# Antibody variants against a DUF1330 protein

The target is a DUF1330 domain-containing protein from Chloroflexota.

Target sequence: MPVYSISSIDVKDWEAYQKYMKLVPSVIKKFGGKYLVRGGEILSDSTSWKPKRVVILEFPTIKDMNNFRDSEDYKPVAEIRLKASESESFVVQGIN

Starting antibody Fv, with each chain numbered sequentially: VH: QVQLVQSGAEVKKPGSSVKVSCKASGYTFTPYAISWVRQAPGQGLEYLGYIIPGYVYTNYNEKFKGRVTITADKSTSTAYMELSSLRSEDTAVYYCARSVADGYGGQSLQVWGQGTMVTVSS VL: DVVMTQSPLSLPVTLGQPASISCRSSQSLVDVFDDTYLNWFQQRPGQSPRRLIYKGSNRDSGVPDRFSGSGSGTDFTLKISRVEAEDVGVYYCMQNFESLPTFGQGTKLEIK

Predicted structure:
């Protein structure tokens, strides 16, 4: 069953974050992930927490997503993101 | 409902500077890039640079580095483009355009201002 | 810098006939997910540019379906299936694969 990672990212160092954005797509693809939203315009927002940059990733299974997150390929790329930004995220199971 | 409204036409002398404004409305100003593009009479489009107002991040076309400065005022949702040391070949219509960041830092230029004619003549 | 080359630079077309505009980039505009970072703009006389096509083939909201974009890699095409009088203007391709976009030279479409 597919899973979705939904993130709100507060970018603090845009120059560094752009490096992350260039490197991460290949790793996401390697583990079967794809973007559904990648910093798209927020068209409506009734939340109290006011999301910033929104990213939604789809993975075919929770195992695929965990393999991505824990991979040696992702670790150095993730460090760039963690230094350049602050984020909040959660993972939900899809209906298929 | 997204709008970009630019300041009026200007006539300038060589060696002076011009500052064009671009007031944005109908969206959250800070996370989205404002780009500046110019078009000399009878010529094509030429990209100058952009600002991401919330991060005060700018990127300039190397052709214009040292002469162009792009700024923003978050309190008024207004971007500015200043071009210094004006020459006759800087005579052009100057446009602002809004983009949504699309992952590679590329600019999509979805919504355009009406343009500002800047004429440089002696 | 990514160089964008359009052809033809001038395109006279009979009203109601198809039109085709080519754009070539000096490097691939396709990412690892096969998304294409090529856009088409229309500029009617005396107006601001208007985006017609994004990501190579996606029509913007309100763009008539007689406009279509195709191509991949470095070779791209904008087609108008039946040219109407309102289609007169200059058409630009633009890459947004790099952080600073670049435009083609423009193709002036005229009714002959």
């Amino acid at each position: 069953m597919p899973v979705y990672s939904i993130s709100s990212i507060d970018v603090k160092d845009w120059e560094a974050y752009q490096k992350y954005m260039k490197l991460v797509p290949s790793v996401i693809k390697k583990f079967g992930g794809k973007y559904l939203v990648r910093g798209g315009e927020i068209l409506s927002d009734s939340t109290s927490w006011k999301p910033k940059r929104v990213v939604i990733l789809e993975f075919p299974t929770i195992k695929d997503m965990n393999n991505f997150r824990d991979s040696e390929d992702y670790k150095p790329v993730a460090e760039i993101r963690l230094k350049a930004s602050e984020s909040e995220s959660f993972v939900v199971q899809g209906i298929n | 409902q997204v709008q970009l409204v630019q300041s009026g036409a200007e006539v300038k002398k060589p060696g002076s500077s011009v500052k064009v404004s671009c007031k944005a409305s109908g969206y959250t100003f800070t996370p989205y890039a404002i780009s500046w593009v110019r078009q000399a009479p009878g010529q094509g489009l030429e990209y100058l640079g952009y600002i991401i107002p919330g991060y005060v991040y700018t990127n300039y076309n190397e052709k214009f580095k040292g002469r162009v400065t792009i700024t923003a005022d978050k309190s008024t949702s207004t971007a500015y483009m200043e071009l210094s040391s004006l020459r006759s070949e800087d005579t052009a219509v100057y446009y602002c355009a809004r983009s949504v960041a699309d992952g590679y830092g590329g600019q999509s230029l979805q919504v355009w201002g009406q343009g500002t004619m800047v004429t440089v003549s002696s | 810098d990514v160089v964008m080359t359009q052809s033809p630079l001038s395109l006279p077309v009979t009203l109601g006939q198809p039109a085709s505009i080519s754009c070539r980039s000096s490097q691939s505009l396709v990412d690892v997910f096969d998304d294409t970072y090529l856009n088409w703009f229309q500029q009617r006389p005396g107006q601001s540019p208007r985006r017609l096509i994004y990501k190579g083939s996606n029509r913007d909201s309100g763009v008539p379906d007689r406009f279509s974009g195709s191509g991949s890699g470095t070779d791209f095409t904008l087609k108008i299936s039946r040219v109407e009088a309102e289609d007169v203007g200059v058409y630009y391709c633009m890459q947004n694969f790099e952080s600073l976009p670049t435009f083609g030279q423009g193709t002036k479409l005229e009714i002959k």

All structures and binding outcomes here are computed predictions, not measurements.

## Heavy CDR-H2, heavy CDR-H3 and the light loops

How do heavy G54→Y and light S99→D together affect the bound state? It is predicted to be stabilised. Neither original residue has a steady target contact, whereas heavy Y54 hydrogen-bonds to target D10 and light D99 to target Q18. Longer polar side chains plausibly reach partners that glycine and serine cannot, though neither swap can be credited alone. Both are kept in the parent, the best design so far, on which each new step builds.

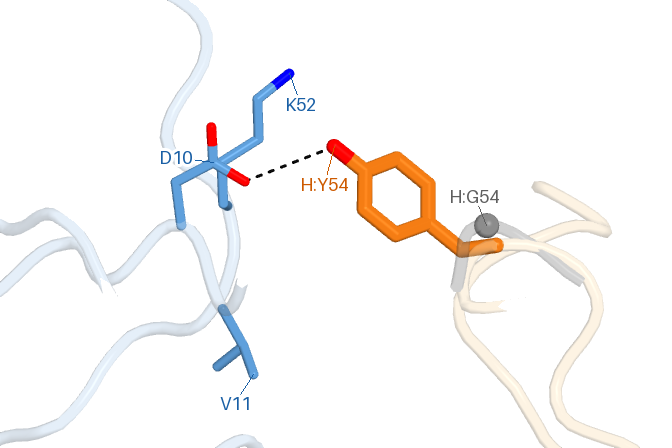
Heavy G54→Y, with the old residue in gray, the new in orange, and target D10, V11 and K52 in blue. Throughout, dashed lines are the polar contacts of just the one model drawn; only those that persist from model to model count as bonds in the text.

Do heavy V100→L and heavy Y104→W make a better or a worse binder? Neither; predicted binding stays comparable, and the parent stands. Heavy V100 only grazes target G39, while leucine rests on target G40 and E41. Heavy Y104 lies against target P25 and R38; tryptophan keeps the first contact and adds a backbone hydrogen bond to target K22. Nearby, heavy G103 gains a backbone hydrogen bond to target R38, but heavy D102 loses its salt bridge to target R53. Gains and losses may cancel.

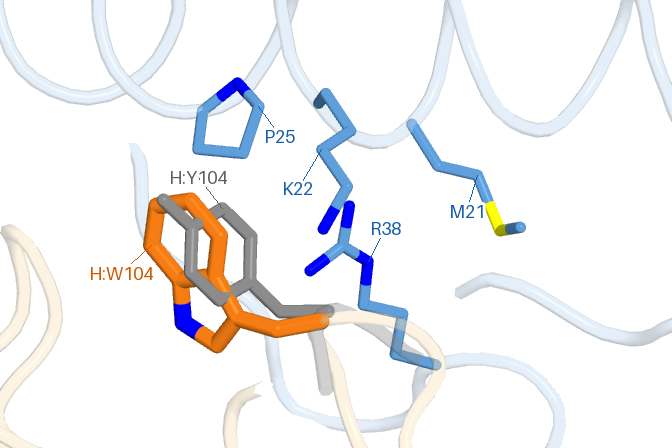
Heavy Y104→W beside target M21, K22, P25 and R38.

Is light F33→L a swap we would regret ordering? Probably; predicted binding gets far worse, and it is dropped. The phenylalanine nestles among target P25, I28, K29, K34 and Y35. The leucine variant cannot be placed reliably, so its contacts are unknown. A broad, flat ring likely fills this patch better than a smaller, branched side chain.

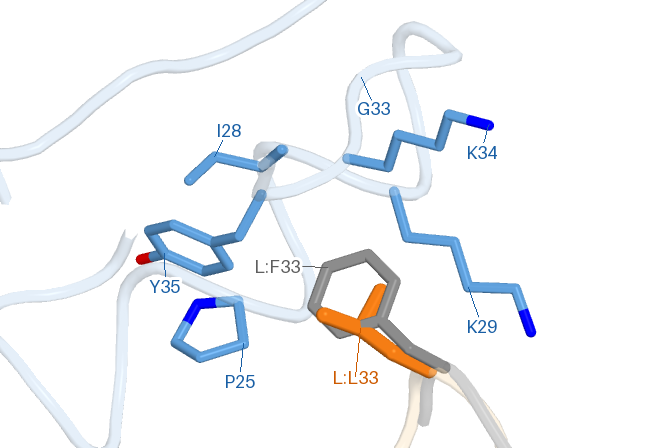
Light F33→L, laid onto the parent's pose, with target P25, I28, K29, K34 and Y35.

## Across the heavy-chain loops

If we introduce heavy T30→S, should the binder improve? No, expect no meaningful change, so the parent stays. Neither residue touches the target steadily, which may explain why removing a methyl group matters little. Elsewhere, heavy V100 gains contact with target G40, and the salt bridge from heavy D102 to target R53 disappears.

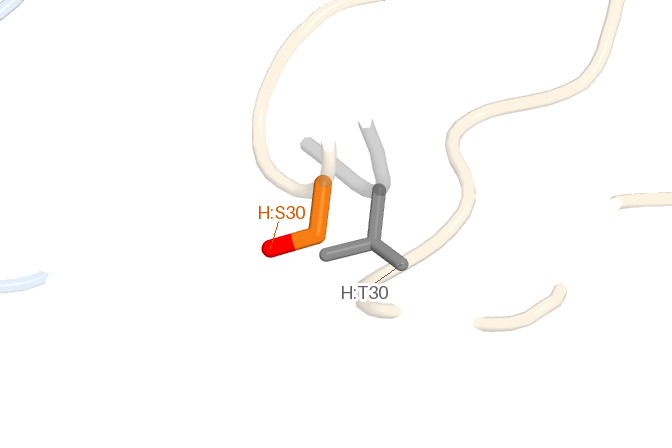
Heavy T30→S, with no target residue near enough to draw.

Do heavy Y55→W and heavy Y57→N make this a better binder? No, a far worse one is predicted, and neither swap is kept. In the parent, heavy Y55 sits against target V11 and W14, while heavy Y57 covers target W14 and E15 and hydrogen-bonds to target Q18. The variant has no dependable modelled pose. Tryptophan could crowd the site, or asparagine could leave target W14 less covered, but this step cannot separate the two.

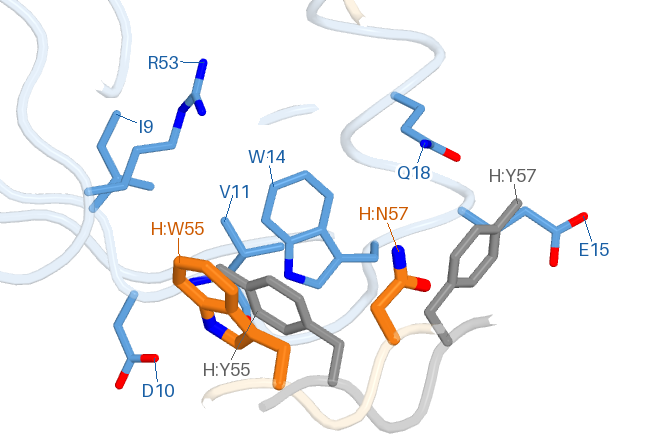
Heavy Y55→W and Y57→N near target V11, W14, E15 and Q18.

Is heavy Y104→V likely to make the binder stickier? No, predicted binding is about the same, and the tyrosine stays. Valine keeps the contact with target R38 but gives up target P25. Again heavy V100 picks up target G40, and heavy D102 loses its salt bridge to target R53. An aromatic ring seems dispensable here.

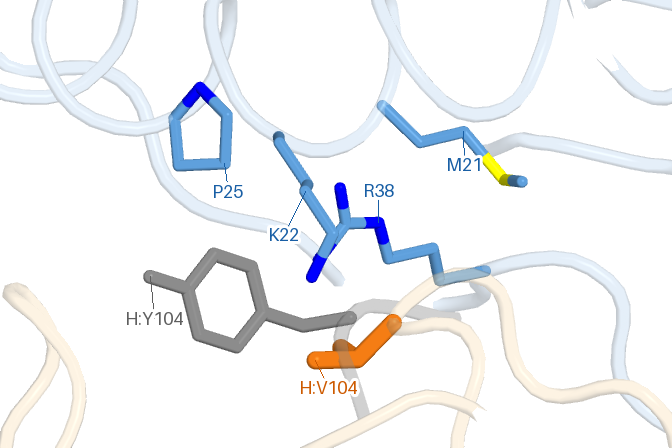
Heavy Y104→V with target M21, K22, P25 and R38.

What does heavy R98→Y do to the bound state? The model has it stabilised, and the swap joins the parent. Arginine forms a salt bridge with target E41, which tyrosine only brushes. Also lost are heavy Y32's contact with target E41, heavy Y57's hydrogen bond to target Q18 and heavy D102's salt bridge to target R53. Meanwhile, heavy F29 settles onto target I42, L43 and S44. The tyrosine may reposition neighbouring CDR-H1, but its own contacts do not explain the gain.

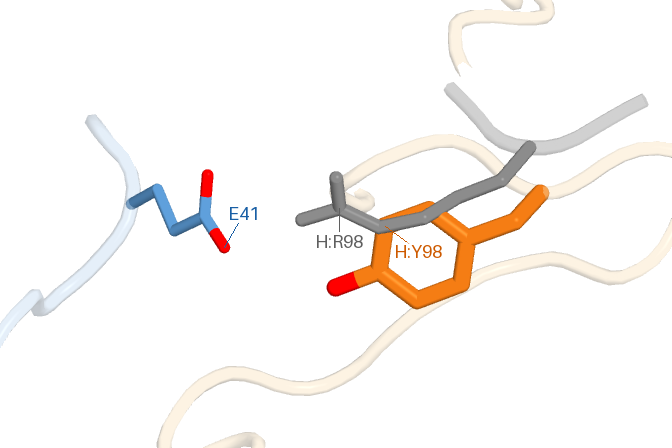
Heavy R98→Y beside target E41.

Does heavy Y104→F give a better or a worse binder? Neither; it is computed to be comparable and is not carried forward. Both rings lean on target R38, suggesting that the tyrosine hydroxyl adds little, in keeping with the tolerance for valine.

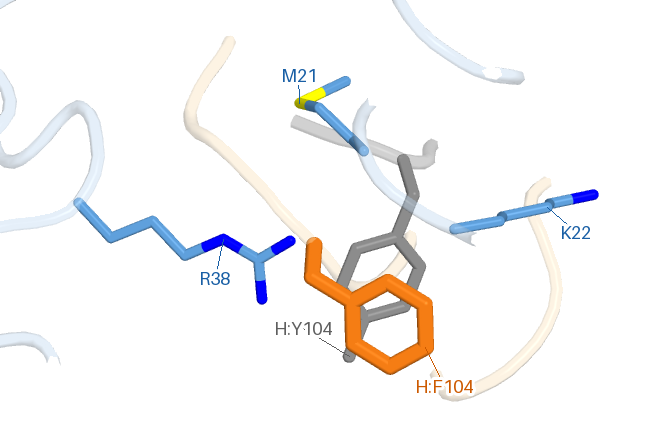
Heavy Y104→F, with the parent laid onto the new pose, near target M21, K22 and R38.

## Heavy CDR-H1 and light CDR-L1

Would we regret ordering heavy F29→N? No, it improves predicted binding and enters the parent. Phenylalanine lies along target I42, L43, S44 and D45; asparagine instead makes a backbone hydrogen bond to target K52. Heavy Y57 also regains its hydrogen bond to target Q18. A smaller, polar residue may let the loop sit more comfortably, despite giving up packing.

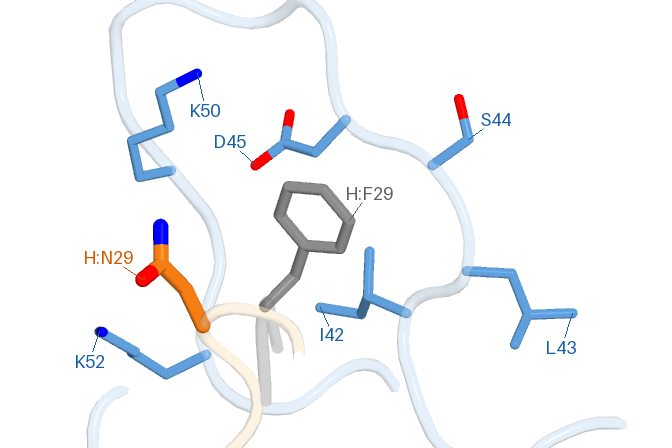
Heavy F29→N with target I42, L43, S44, D45 and K52.

Should we expect an improvement from light V32→I? No, expect a large decline, so the parent keeps valine. Both residues touch target P25 and make a backbone hydrogen bond to target K29, and isoleucine adds packing against target S26 and K29. However, heavy N29 and P31 lose their contacts with target K52, and heavy Y57 its hydrogen bond to target Q18. Extra bulk against this helix may shift the whole antibody.

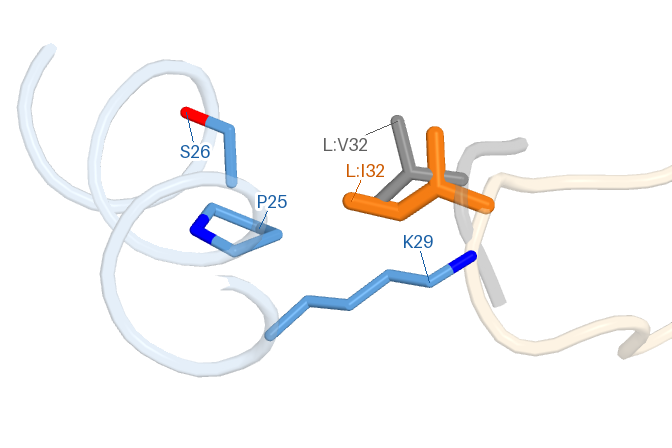
Light V32→I beside target P25, S26 and K29.

Does heavy T30→V make this a better binder? No, a worse one is predicted, and it is set aside. In the current parent, heavy T30 rests on target E41 and hydrogen-bonds to the backbone of target I42. Valine touches both but has no hydroxyl for that bond, the likely cause of the decline. The tolerated serine retains a hydroxyl, although that step's parent has no steady contact here.

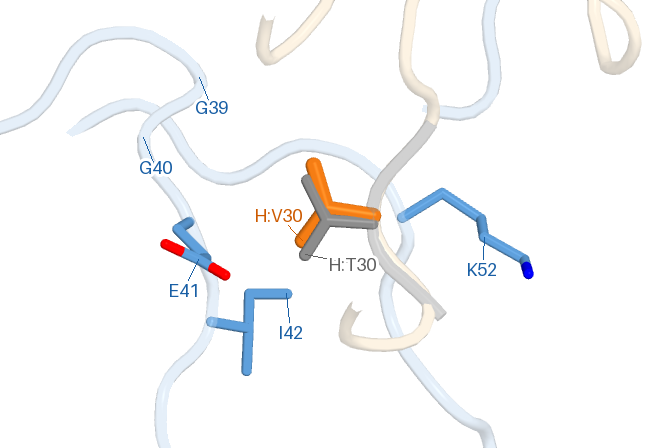
Heavy T30→V near target G40, E41, I42 and K52.

## Around target W14, R38 and K52

Is heavy Y55→M likely to make the binder stickier? No, it is predicted to be far less sticky, so the parent is unchanged. Methionine meets target V11 and W14, just as tyrosine does. Heavy Y98 gains a hydrogen bond to target E41 and heavy A101 reaches target W14, but the hydrogen bonds from heavy N29 to target K52 and heavy Y57 to target Q18 vanish. Tyrosine's particular shape may matter, since the paired swap containing tryptophan also fares badly.

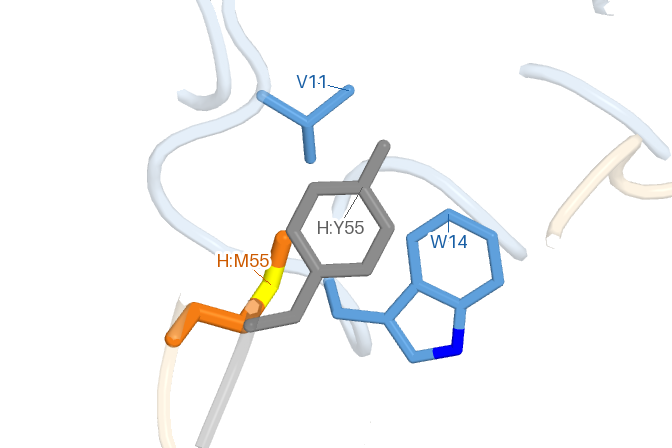
Heavy Y55→M with target V11 and W14.

How does light Y37→Q affect the bound state? It is strongly destabilised in the model, and the swap is discarded. Tyrosine only skims target R38, and glutamine has no steady contact. Heavy T28 gains packing on target I42 and heavy Y98 a hydrogen bond to target E41. Yet heavy N29 loses its bond to target K52, and both heavy Y57 and light D99 lose theirs to target Q18. The ring may support the surrounding loops.

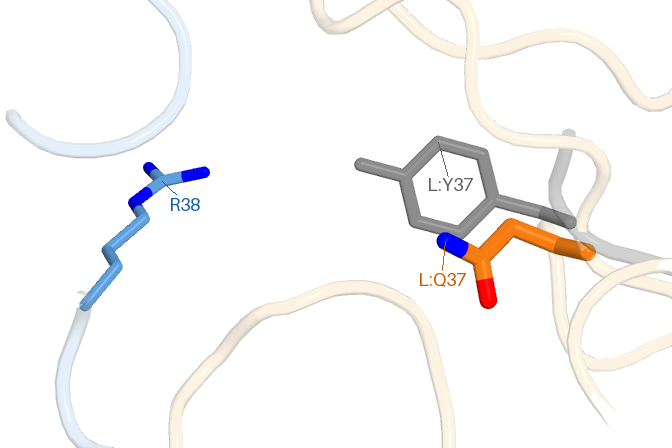
Light Y37→Q beside target R38.

Do heavy P31→T and heavy Y54→E yield a better or a worse binder? A much worse one is predicted, so neither is kept. In this parent, both original rings press against target K52. Glutamate forms a salt bridge with that lysine, but threonine makes no steady contact, and heavy N29's backbone bond to the lysine is lost. A charge pair may not repay lost packing or proline's rigidity, though neither swap is tested alone.

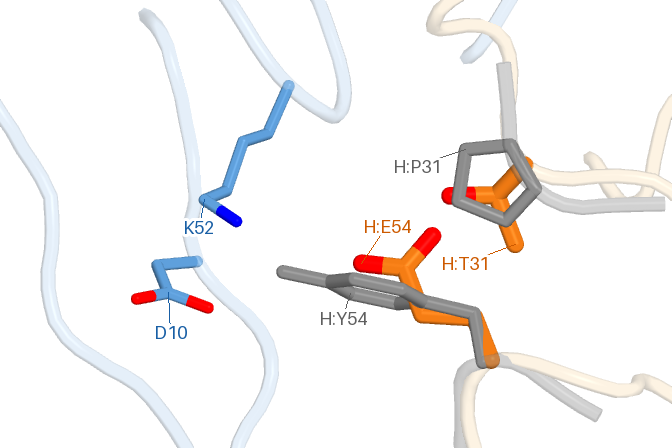
Heavy P31→T and Y54→E near target D10 and K52.

Is heavy Y50→L an order we would regret? Not really; predicted binding is about the same, and the parent stands. Tyrosine makes only glancing contact with target W14 and Q18, and leucine has no steady contact, so little appears to be at stake.

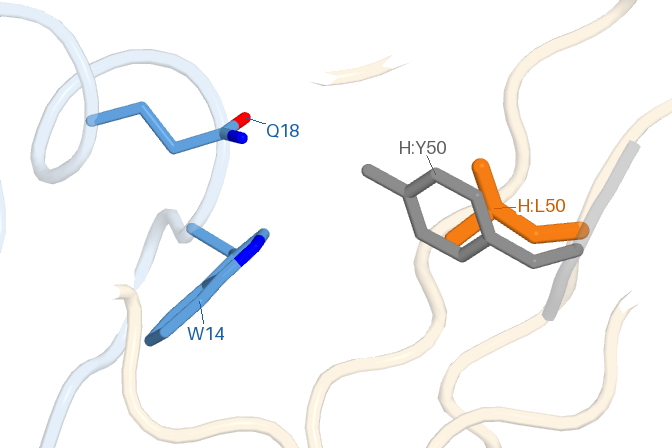
Heavy Y50→L with target W14 and Q18.

## The whole interface

The best design carries heavy F29→N, G54→Y and R98→Y, plus light S99→D. It is predicted to bind far better than the start, with a confidently modelled interface.

Final sequence: VH: QVQLVQSGAEVKKPGSSVKVSCKASGYTNTPYAISWVRQAPGQGLEYLGYIIPYYVYTNYNEKFKGRVTITADKSTSTAYMELSSLRSEDTAVYYCAYSVADGYGGQSLQVWGQGTMVTVSS VL: DVVMTQSPLSLPVTLGQPASISCRSSQSLVDVFDDTYLNWFQQRPGQSPRRLIYKGSNRDSGVPDRFSGSGSGTDFTLKISRVEAEDVGVYYCMQNFEDLPTFGQGTKLEIK

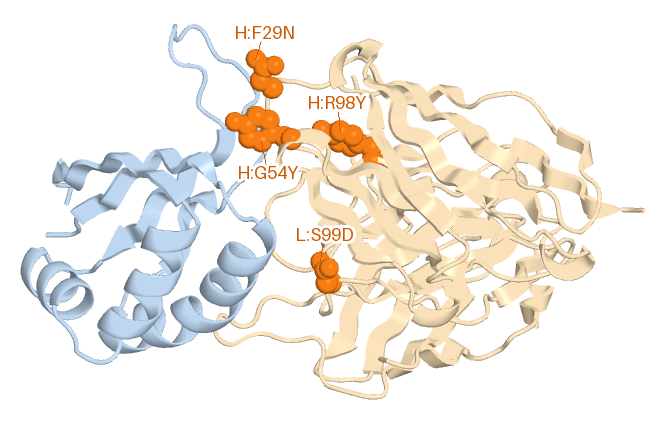
The final complex, with the target pale blue, the binder pale orange, and side chains that differ from the start as orange spheres.

The predictions favor aromatic packing on two patches: light F33 among target P25, I28, K29 and Y35, and heavy Y55 and Y57 around target W14. They prefer compact valine at light 32 and tyrosine at light 37. Near target E41, I42 and K52, they favor asparagine at heavy 29, a hydroxyl at heavy 30 and tyrosine over arginine at heavy 98. The rings of heavy P31 and Y54 against target K52, and light D99's hydrogen bond to target Q18, are supported only by paired swaps, as is heavy Y57.

Heavy 50, 100 and 104 tolerate the hydrophobic alternatives tried. The predictions argue against enlarging light V32, removing the rings of light F33, light Y37 or heavy Y55, and trading the packing around target K52 for a salt bridge.